The target is a YbhB/YbcL family Raf kinase inhibitor-like protein.

Target sequence: MTLELKSAAFTPGSDIPKKFTCDGPDVSPALSWSELPANTQSISLIMDDPDAPAGTWVHWVLYDLPATMRELPENVPKDRELKNSARQGSNDFGRIGYGGPCPPPGRAHRYFFKLYALDAKTNLGPGATKAELERAMKGHILAQGELMGRYKR

Starting binder sequence: MKIKDLKVGQWLKAELYDPDEKKNVDGVVFLRISDKGKPVYLLEYNGKMEFAYSEEELKKYLIKVI

Backbone model:
Amino acid sequence: MTLELKSAAFTPGSDIPKKFTCDGPDVSPALSWSELPANTQSISLIMDDPDAPAGTWVHWVLYDLPATMRELPENVPKDRELKNSARQGSNDFGRIGYGGPCPPPGRAHRYFFKLYALDAKTNLGPGATKAELERAMKGHILAQGELMGRYKR
Amino acid sequence: MKIKDLKVGQWLKAELYDPDEKKNVDGVVFLRISDKGKPVYLLEYNGKMEFAYSEEELKKYLIKVI
């Protein structure tokens, strides 16, 4: 089942504003999504860049969001645990939470925000990697959606 | 001082060369191994983030690990 995932900050396929990148304050963009399947128990998000020179670069790992949420605000705190009990994992900058686009100068890179509606909570501790989250999600995905933005320096 | 003293997954304090200011500054360096098995070095100094994809590139910035 496919979810609609969008941001008020940019249209699908268009440029991600500097505000959300290493050339600005590097805060997460606001996101919103379509109605989830009724049996959804948690929401996960992965943001990554498949165009990075050394291979896919993981920008954001977020899991165990409450199933009742329909949006994330701009500038999600870069904490291991959020006030709503969601948890954030390690990105490829070696840090927790959102790390924005920071490609080498040249061609634009594609940045994919991927949202997953799950039939269970992952119950992963804070600091999980993308790989650990993907293993925990396997066999539990009810629906997923994707939003792509571009950025170049 | 040695590049091989970097530990994967750890930000370490370092003295780095800032090519824009043309002087050495204190900063941090980070080594990760990509999903393709390649080393990637991150350098952060003076509010900047730089990437190096080889030891040769890293040596342009890295003076020593502190």
């Amino acid at each position: 089942m496919t979810l609609e995932l969008k941001s008020a900050a940019f249209t699908p396929g268009s440029d991600i504003p500097k505000k959300f990148t290493c050339d600005g304050p590097d805060v997460s963009p606001a996101l919103s999504w379509s109605e989830l399947p009724a049996n959804t128990q948690s929401i996960s998000l992965i943001m990554d860049d498949p165009d990075a020179p050394a291979g896919t670069w993981v920008h954001w790992v977020l899991y165990d969001l409450p199933a009742t949420m329909r949006e994330l605000p701009e500038n999600v705190p870069k904490d291991r645990e959020l006030k709503n009990s969601a948890r954030q994992g390690s990105n490829d900058f070696g840090r927790i939470g959102y790390g924005g686009p920071c490609p080498p100068p040249g061609r634009a890179h594609r940045y994919f925000f991927k949202l997953y509606a799950l039939d269970a909570k992952t119950n992963l501790g804070p600091g999980a990697t993308k790989a650990e989250l993907e293993r925990a999600m396997k066999g539990h995905i009810l629906a997923q959606g994707e939003l792509m933005g571009r950025y170049k320096r | 001082m040695k590049i091989k003293d970097l530990k994967v997954g750890q930000w370490l304090k370092a003295e780095l060369y800032d090519p824009d200011e043309k002087k050495n500054v204190d900063g941090v360096v980070f080594l990760r191994i990509s999903d393709k098995g390649k080393p990637v070095y991150l350098l952060e100094y003076n509010g900047k983030m730089e990437f190096a994809y080889s030891e040769e590139e890293l040596k342009k910035y890295l003076i020593k690990v502190i």

All structures and binding effects described here were predicted by computation, and none was measured in the laboratory.

## Mutant 1: S34Y

The first edit was S34Y, in the binder's second strand, where Ser34 lay against the target's Ala54 and hydrogen-bonded to its backbone. Predicted binding was diminished. The mutant had no reliable placement on the target, probably because a tyrosine ring is too large for so close an approach to backbone.

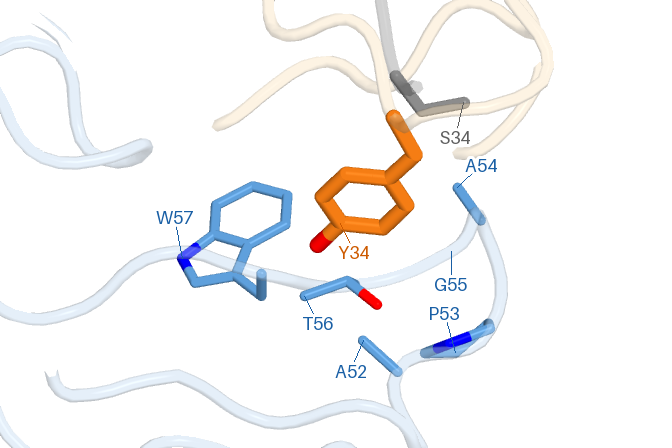
S34Y, overlaid on the earlier pose beside target residues Ala52 to Trp57, with the old side chain gray, the new one orange and the target blue. Only one of the repeated predictions is pictured each time, with dashes for its possible hydrogen bonds; the discussion ignores those that don't recur across predictions.

## Mutant 2: R32H+F51M

R32H+F51M changed two binder residues that touched the target's Trp57. Arg32, in strand 2, also formed a salt bridge with the target's Asp92, while Phe51, in strand 4, reached its Cys102. Relative to the start, predicted binding improved greatly, and this became the current lead.

His32 still met Trp57 and Asp92, without the salt bridge. Met51 kept Trp57 and traded Cys102 for the target's Phe93, and binder Asp35 settled against target Thr56. Less bulk around Trp57 may have allowed a closer fit, though neither edit was tested alone.

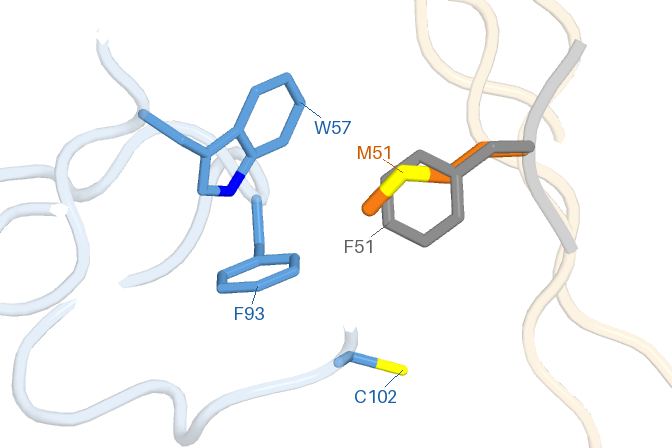
F51M with the target's Trp57, Phe93 and Cys102.

## Mutant 3: F30L+E44L

Binder Phe30 rested on the target's Phe93 and Gly94, and Glu44, in strand 3, paired with its Arg95. With F30L+E44L, the binder was expected to bind far worse than the current lead. No convincing complex emerged. Losing the flat ring, the charge pair or both could have been responsible.

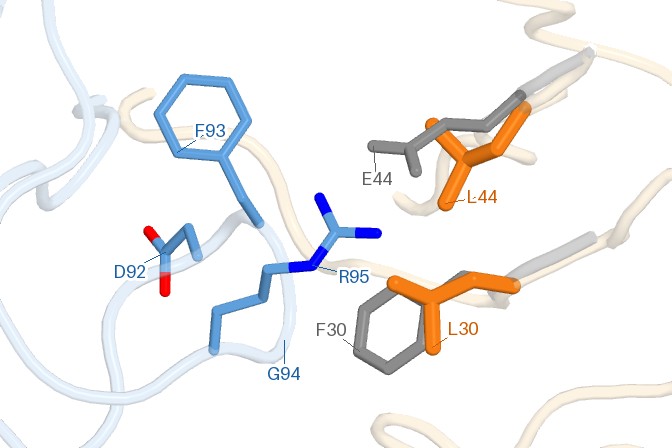
F30L+E44L on the earlier pose, near the target's Asp92 to Arg95.

## Mutant 4: D35E

D35E lengthened a binder loop residue that touched the target's Thr56 and hydrogen-bonded to its backbone. Modelled binding was weakened. Glu35 held no lasting contact, which suggests that the extra methylene carried the carboxylate past its partner.

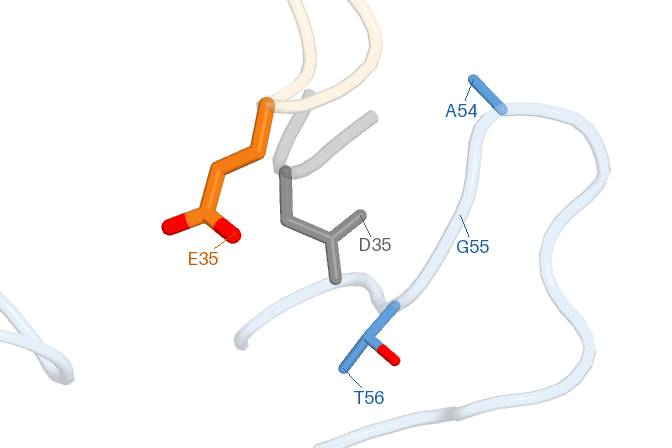
D35E beside the target's Ala54, Gly55 and Thr56.

## Mutant 5: F30L+K36Q+K38R+Y53I

F30L+K36Q+K38R+Y53I combined a change at the binder's contact with target Phe93 and Gly94 with changes to Lys36, Lys38 and Tyr53, which touched the target's Gly55, Ala54 and Pro53, respectively. Against the current lead, computed binding deteriorated sharply, and the pose became uncertain. F30L recurred from mutant 3, casting suspicion on it without isolating it.

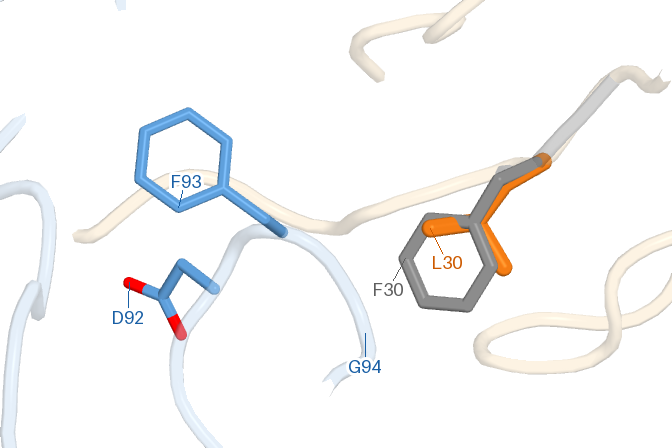
F30L on the earlier pose, with the target's Asp92, Phe93 and Gly94.

## Mutant 6: M49K

M49K put a charge in strand 4, where binder Met49 leaned on the target's Phe93. The mutant was predicted to bind about equally well, and the current lead stood. Lys49 only grazed the target's Asp26, so a weak polar contact may have offset the lost hydrophobic one.

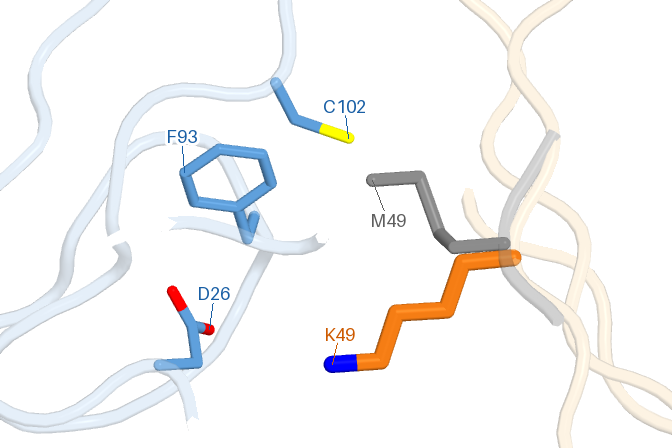
M49K among the target's Asp26, Phe93 and Cys102.

## Mutant 7: W11E+F30T+H32M+V40L

Next came W11E+F30T+H32M+V40L. Binder Trp11 lay along the target's Arg95 and hydrogen-bonded to the backbone of Phe93 and Gly94, the residues Phe30 covered. His32 and Val40 bordered target Trp57, with His32 also touching Asp92. Predicted binding was severely diminished, with no dependable docking. Stripping the aromatic rings from the Phe93 loop is a plausible cause, although the other edits may have contributed.

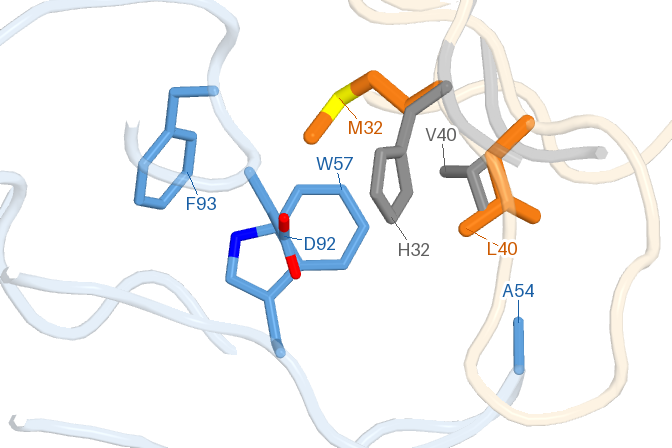
H32M and V40L on the earlier pose, with the target's Ala54, Trp57, Asp92 and Phe93.

## Mutant 8: K36R+V40M

K36R+V40M enlarged binder Lys36, which touched the target's Gly55, and Val40, which met its Trp57 from strand 3. Modelled binding fell far below that of the current lead, and the binder could not be placed with confidence. Methionine may have crowded the indole, but the arginine's effect cannot be separated from this.

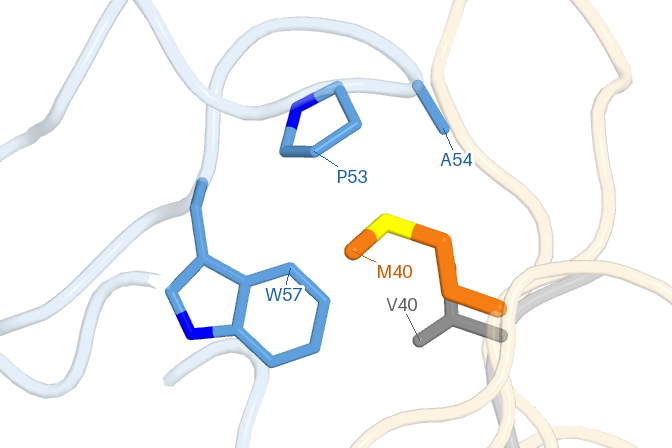
V40M near the target's Pro53, Ala54 and Trp57.

## Mutant 9: L42F

Binder Leu42, in strand 3, contacted both Trp57 and Phe93 of the target. With L42F, the binder was expected to bind much worse. It lost its defined pose, and I suspect there was no room for another rigid ring beside those two.

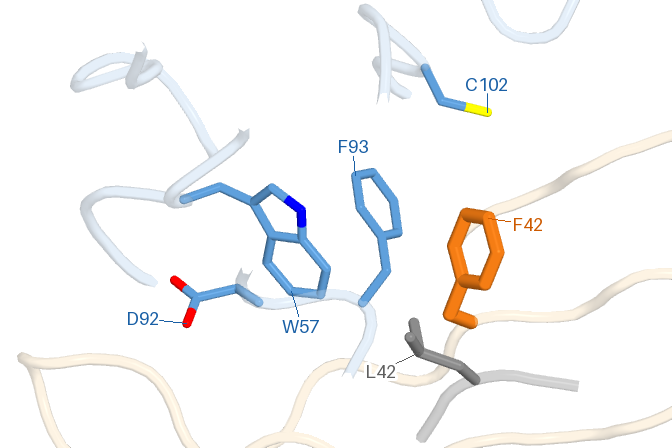
L42F amid the target's Trp57, Asp92, Phe93 and Cys102.

## Mutant 10: K38G

K38G removed the binder side chain that lay against the target's Ala54. Computed binding was greatly reduced, and no trustworthy pose remained. That modest contact hardly explains so large a loss, so glycine may also have loosened strand 3.

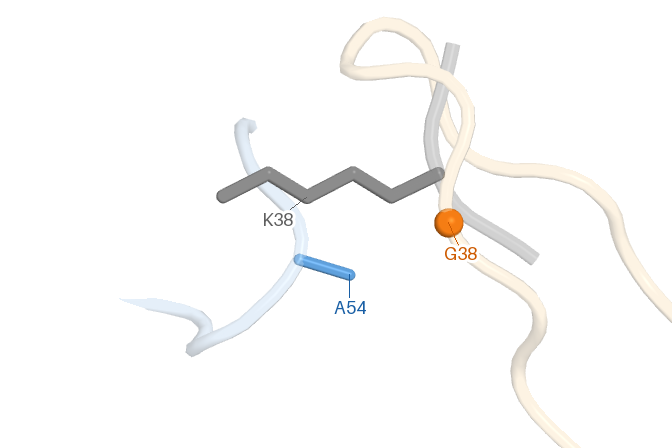
K38G next to the target's Ala54.

## Mutant 11: D35E+K38A+L42M+M49E

D35E+K38A+L42M+M49E altered the binder's contacts with target Thr56 (Asp35), Ala54 (Lys38), Trp57 (Leu42) and Phe93 (Leu42 and Met49). Compared with the current lead, predicted binding deteriorated badly, leaving the complex unresolved. D35E had been unfavorable alone, and Glu49 may have added repulsion from the target's Asp26.

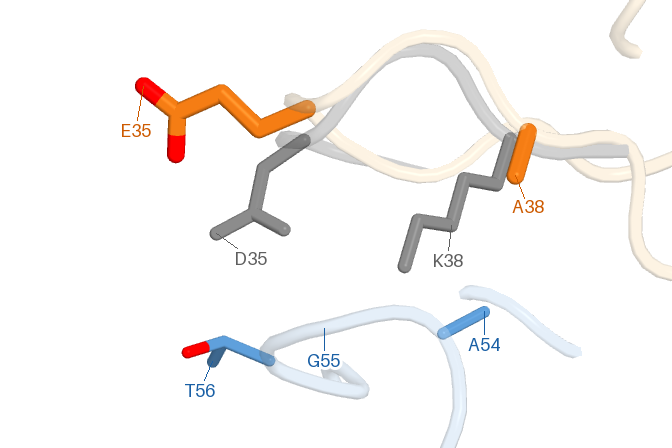
D35E and K38A on the earlier pose, along the target's Ala54 to Thr56.

## Mutant 12: L12Q

L12Q changed a residue in the binder's first strand that had no persistent target contact. The mutant was expected to bind about as well as the current lead, which was retained. Gln12 also stayed clear of the target, consistent with a position outside the interface.

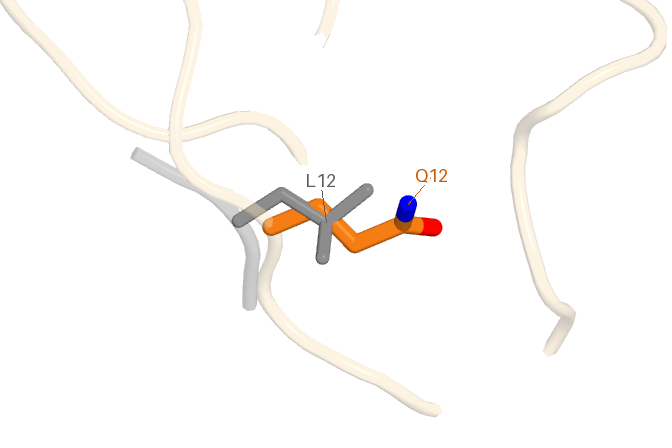
L12Q, with no target residue near enough to draw.

## Mutant 13: S34A+K36A+V40I+L42H

In S34A+K36A+V40I+L42H, the binder's Ser34 and Lys36 had touched target Ala54 and Gly55, Val40 had touched Trp57, and Leu42 both Trp57 and Phe93. Modelled binding was heavily diminished, without a credible pose. Losing the serine hydroxyl and putting a polar ring into a hydrophobic contact could each have been costly.

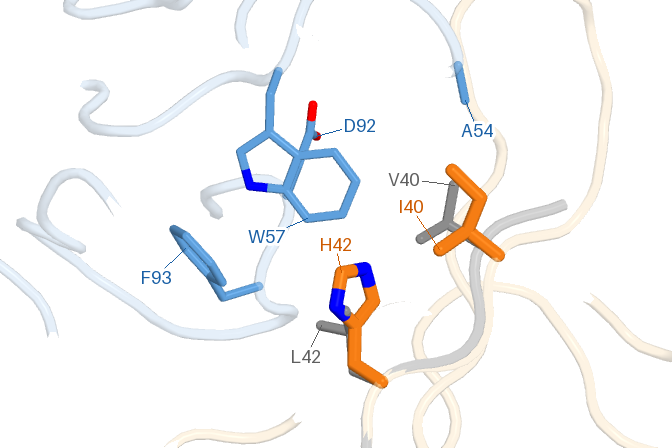
L42H and V40I on the earlier pose, facing the target's Ala54, Trp57, Asp92 and Phe93.

## Mutant 14: K36E+E44D

K36E+E44D reversed the charge of binder Lys36, beside the target's Gly55, and shortened Glu44, the partner of its Arg95. Predicted binding dropped steeply from the current lead, and the binder's position was left in doubt. Aspartate may have fallen short of Arg95, though the charge reversal could matter as much.

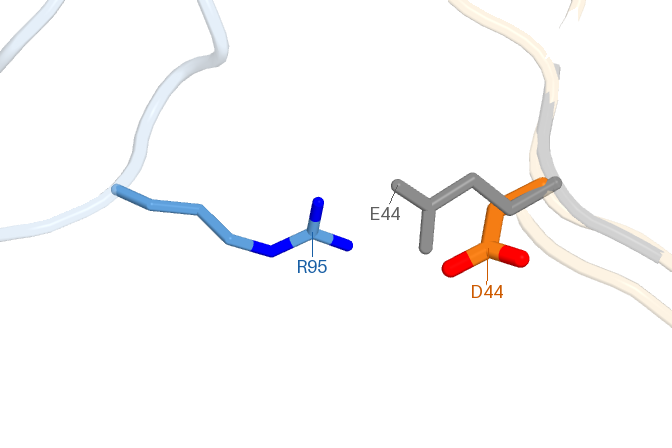
E44D on the earlier pose, with the target's Arg95.

## Mutant 15: V28E

V28E introduced an acid in strand 2, where binder Val28 had made no regular target contact. The mutant was predicted to bind better and became the current lead. Glu28 formed a salt bridge with the target's Arg95, already paired with binder Glu44. A guanidinium group can engage several carboxylates, and the added pairing probably explains the gain.

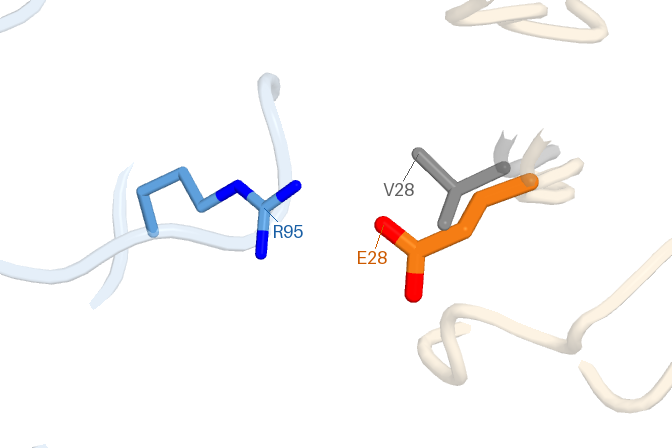
V28E with the target's Arg95.

## Mutant 16: S34F+M51Y

S34F+M51Y placed rings at binder Ser34, hydrogen-bonded to the backbone of target Ala54, and at Met51, which lay on target Trp57 and Phe93. Computed binding was much diminished, and no firm pose was found. Both positions had already fared better without a large ring, so crowding is a reasonable guess.

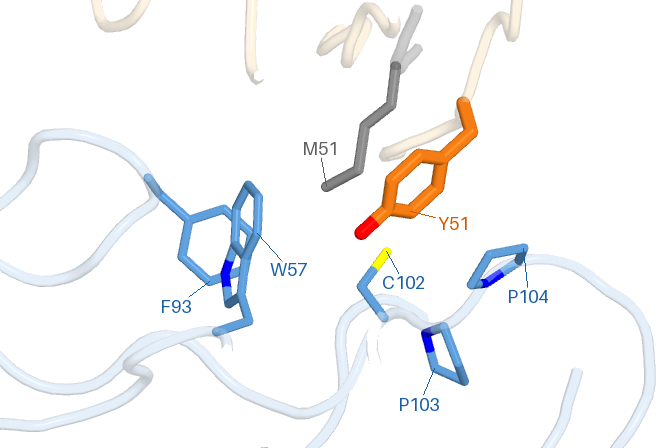
M51Y near the target's Trp57, Phe93 and Cys102 to Pro104.

## Mutant 17: E28V+F30L+D35N+E44R

E28V+F30L+D35N+E44R replaced both binder glutamates paired with target Arg95, the Phe30 ring over target Phe93 and Gly94, and Asp35, now hydrogen-bonded to both backbone and side chain of target Thr56. Relative to the current lead, predicted binding deteriorated drastically, with no believable docking. Arg95 had lost its acidic partners and would face a like charge, probably one of several penalties.

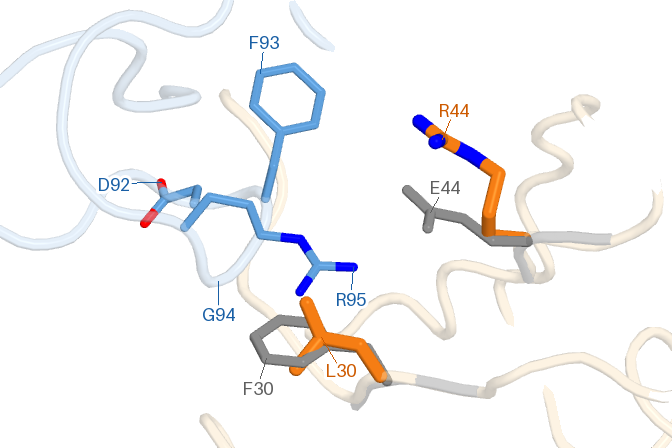
E44R and F30L on the earlier pose, against the target's Asp92 to Arg95.

## Mutant 18: D35V

D35V made the binder's hydrogen-bonding partner for target Thr56 nonpolar. The mutant was expected to bind far worse. Val35 kept no stable contact, while binder Met49 shifted from target Phe93 to Cys102 and Tyr53 picked up target Pro104. Together with D35E, this suggests the site needs a hydrogen-bond acceptor with the right reach.

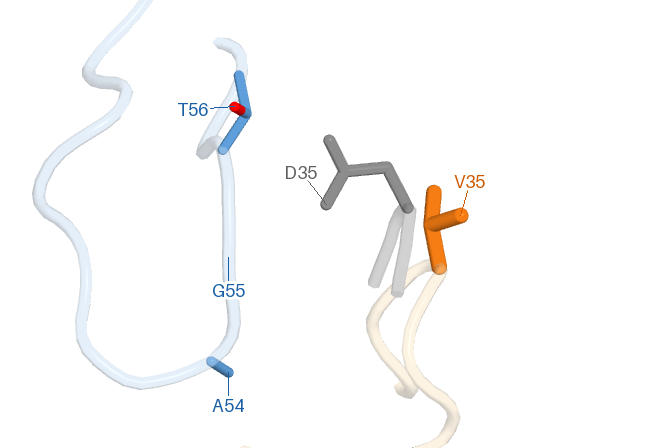
D35V beside the target's Ala54, Gly55 and Thr56.

## Mutant 19: L42V+M49K+M51L+I66K

In L42V+M49K+M51L+I66K, binder Leu42 and Met51 had contacted target Trp57 and Phe93, Met49 had touched Phe93, and the terminal Ile66 had no consistent contact. Predicted binding was enhanced, making this the current lead.

Val42 and Leu51 kept both aromatic partners, and Lys66 remained unengaged. Lys49 formed a salt bridge with target Asp26 while lying against Phe93 and Cys102. Binder Glu50 paired with target Arg153, and Tyr53 added target Pro104. Binder Trp11 now hydrogen-bonded to the backbone of target Gly94 in place of Phe93, and Asp35 retained only its bond to the Thr56 backbone. M49K alone had changed little in an earlier lead, so the smaller Val42 may have let the binder settle within reach of new charges, but no edit can be credited individually.

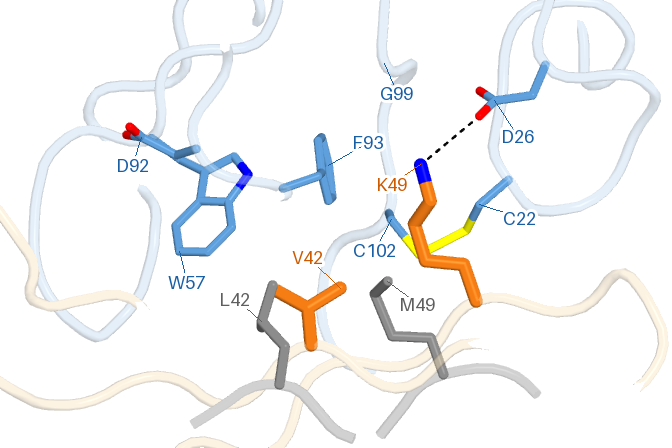
M49K and L42V with the target's Cys22, Asp26, Trp57, Asp92, Phe93, Gly99 and Cys102.

## What the target wants

Mutant 19 was the best design overall, predicted to bind far better than the start and with a confidently modelled interface. It carried V28E+R32H+L42V+M49K+F51L+I66K.

Final binder sequence: MKIKDLKVGQWLKAELYDPDEKKNVDGEVFLHISDKGKPVYVLEYNGKKELAYSEEELKKYLIKVK

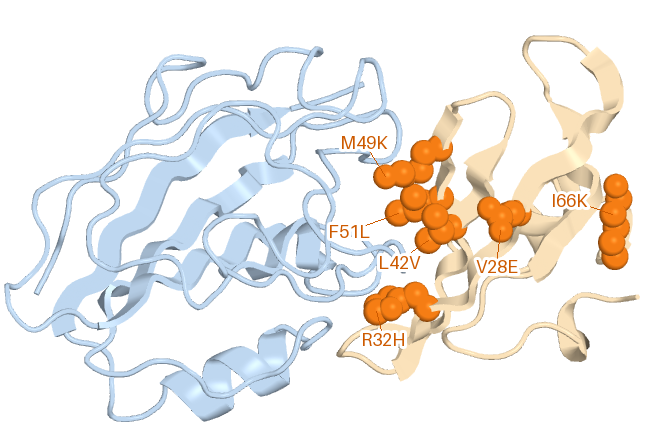
The final complex, with the target pale blue, the binder pale orange and side chains that differ from the start as orange spheres.

Around the target's Trp57 and Phe93, the predictions favored compact aliphatic side chains, namely binder Val40, Val42 and Leu51, with His32 alongside. Along the target's Phe93 to Arg95 loop, they favored keeping the binder's aromatic Trp11 and Phe30, although these were only ever replaced together with other residues.

Against the target's Ala54 to Thr56 loop, the preference was for short polar groups that hydrogen-bond to backbone, binder Ser34 and Asp35, flanked by Lys36 and Lys38, with Tyr53 on the target's prolines. Complementary charges completed the modelled interface: binder Glu28 and Glu44 for target Arg95, Lys49 for Asp26, and Glu50 for Arg153.

The clearest predicted penalties came from large rings at binder positions 34 and 42, a longer or nonpolar side chain at 35, and glycine at 38. On the weaker evidence of combined edits, the predictions also argued against enlarging Val40 or disturbing Glu44.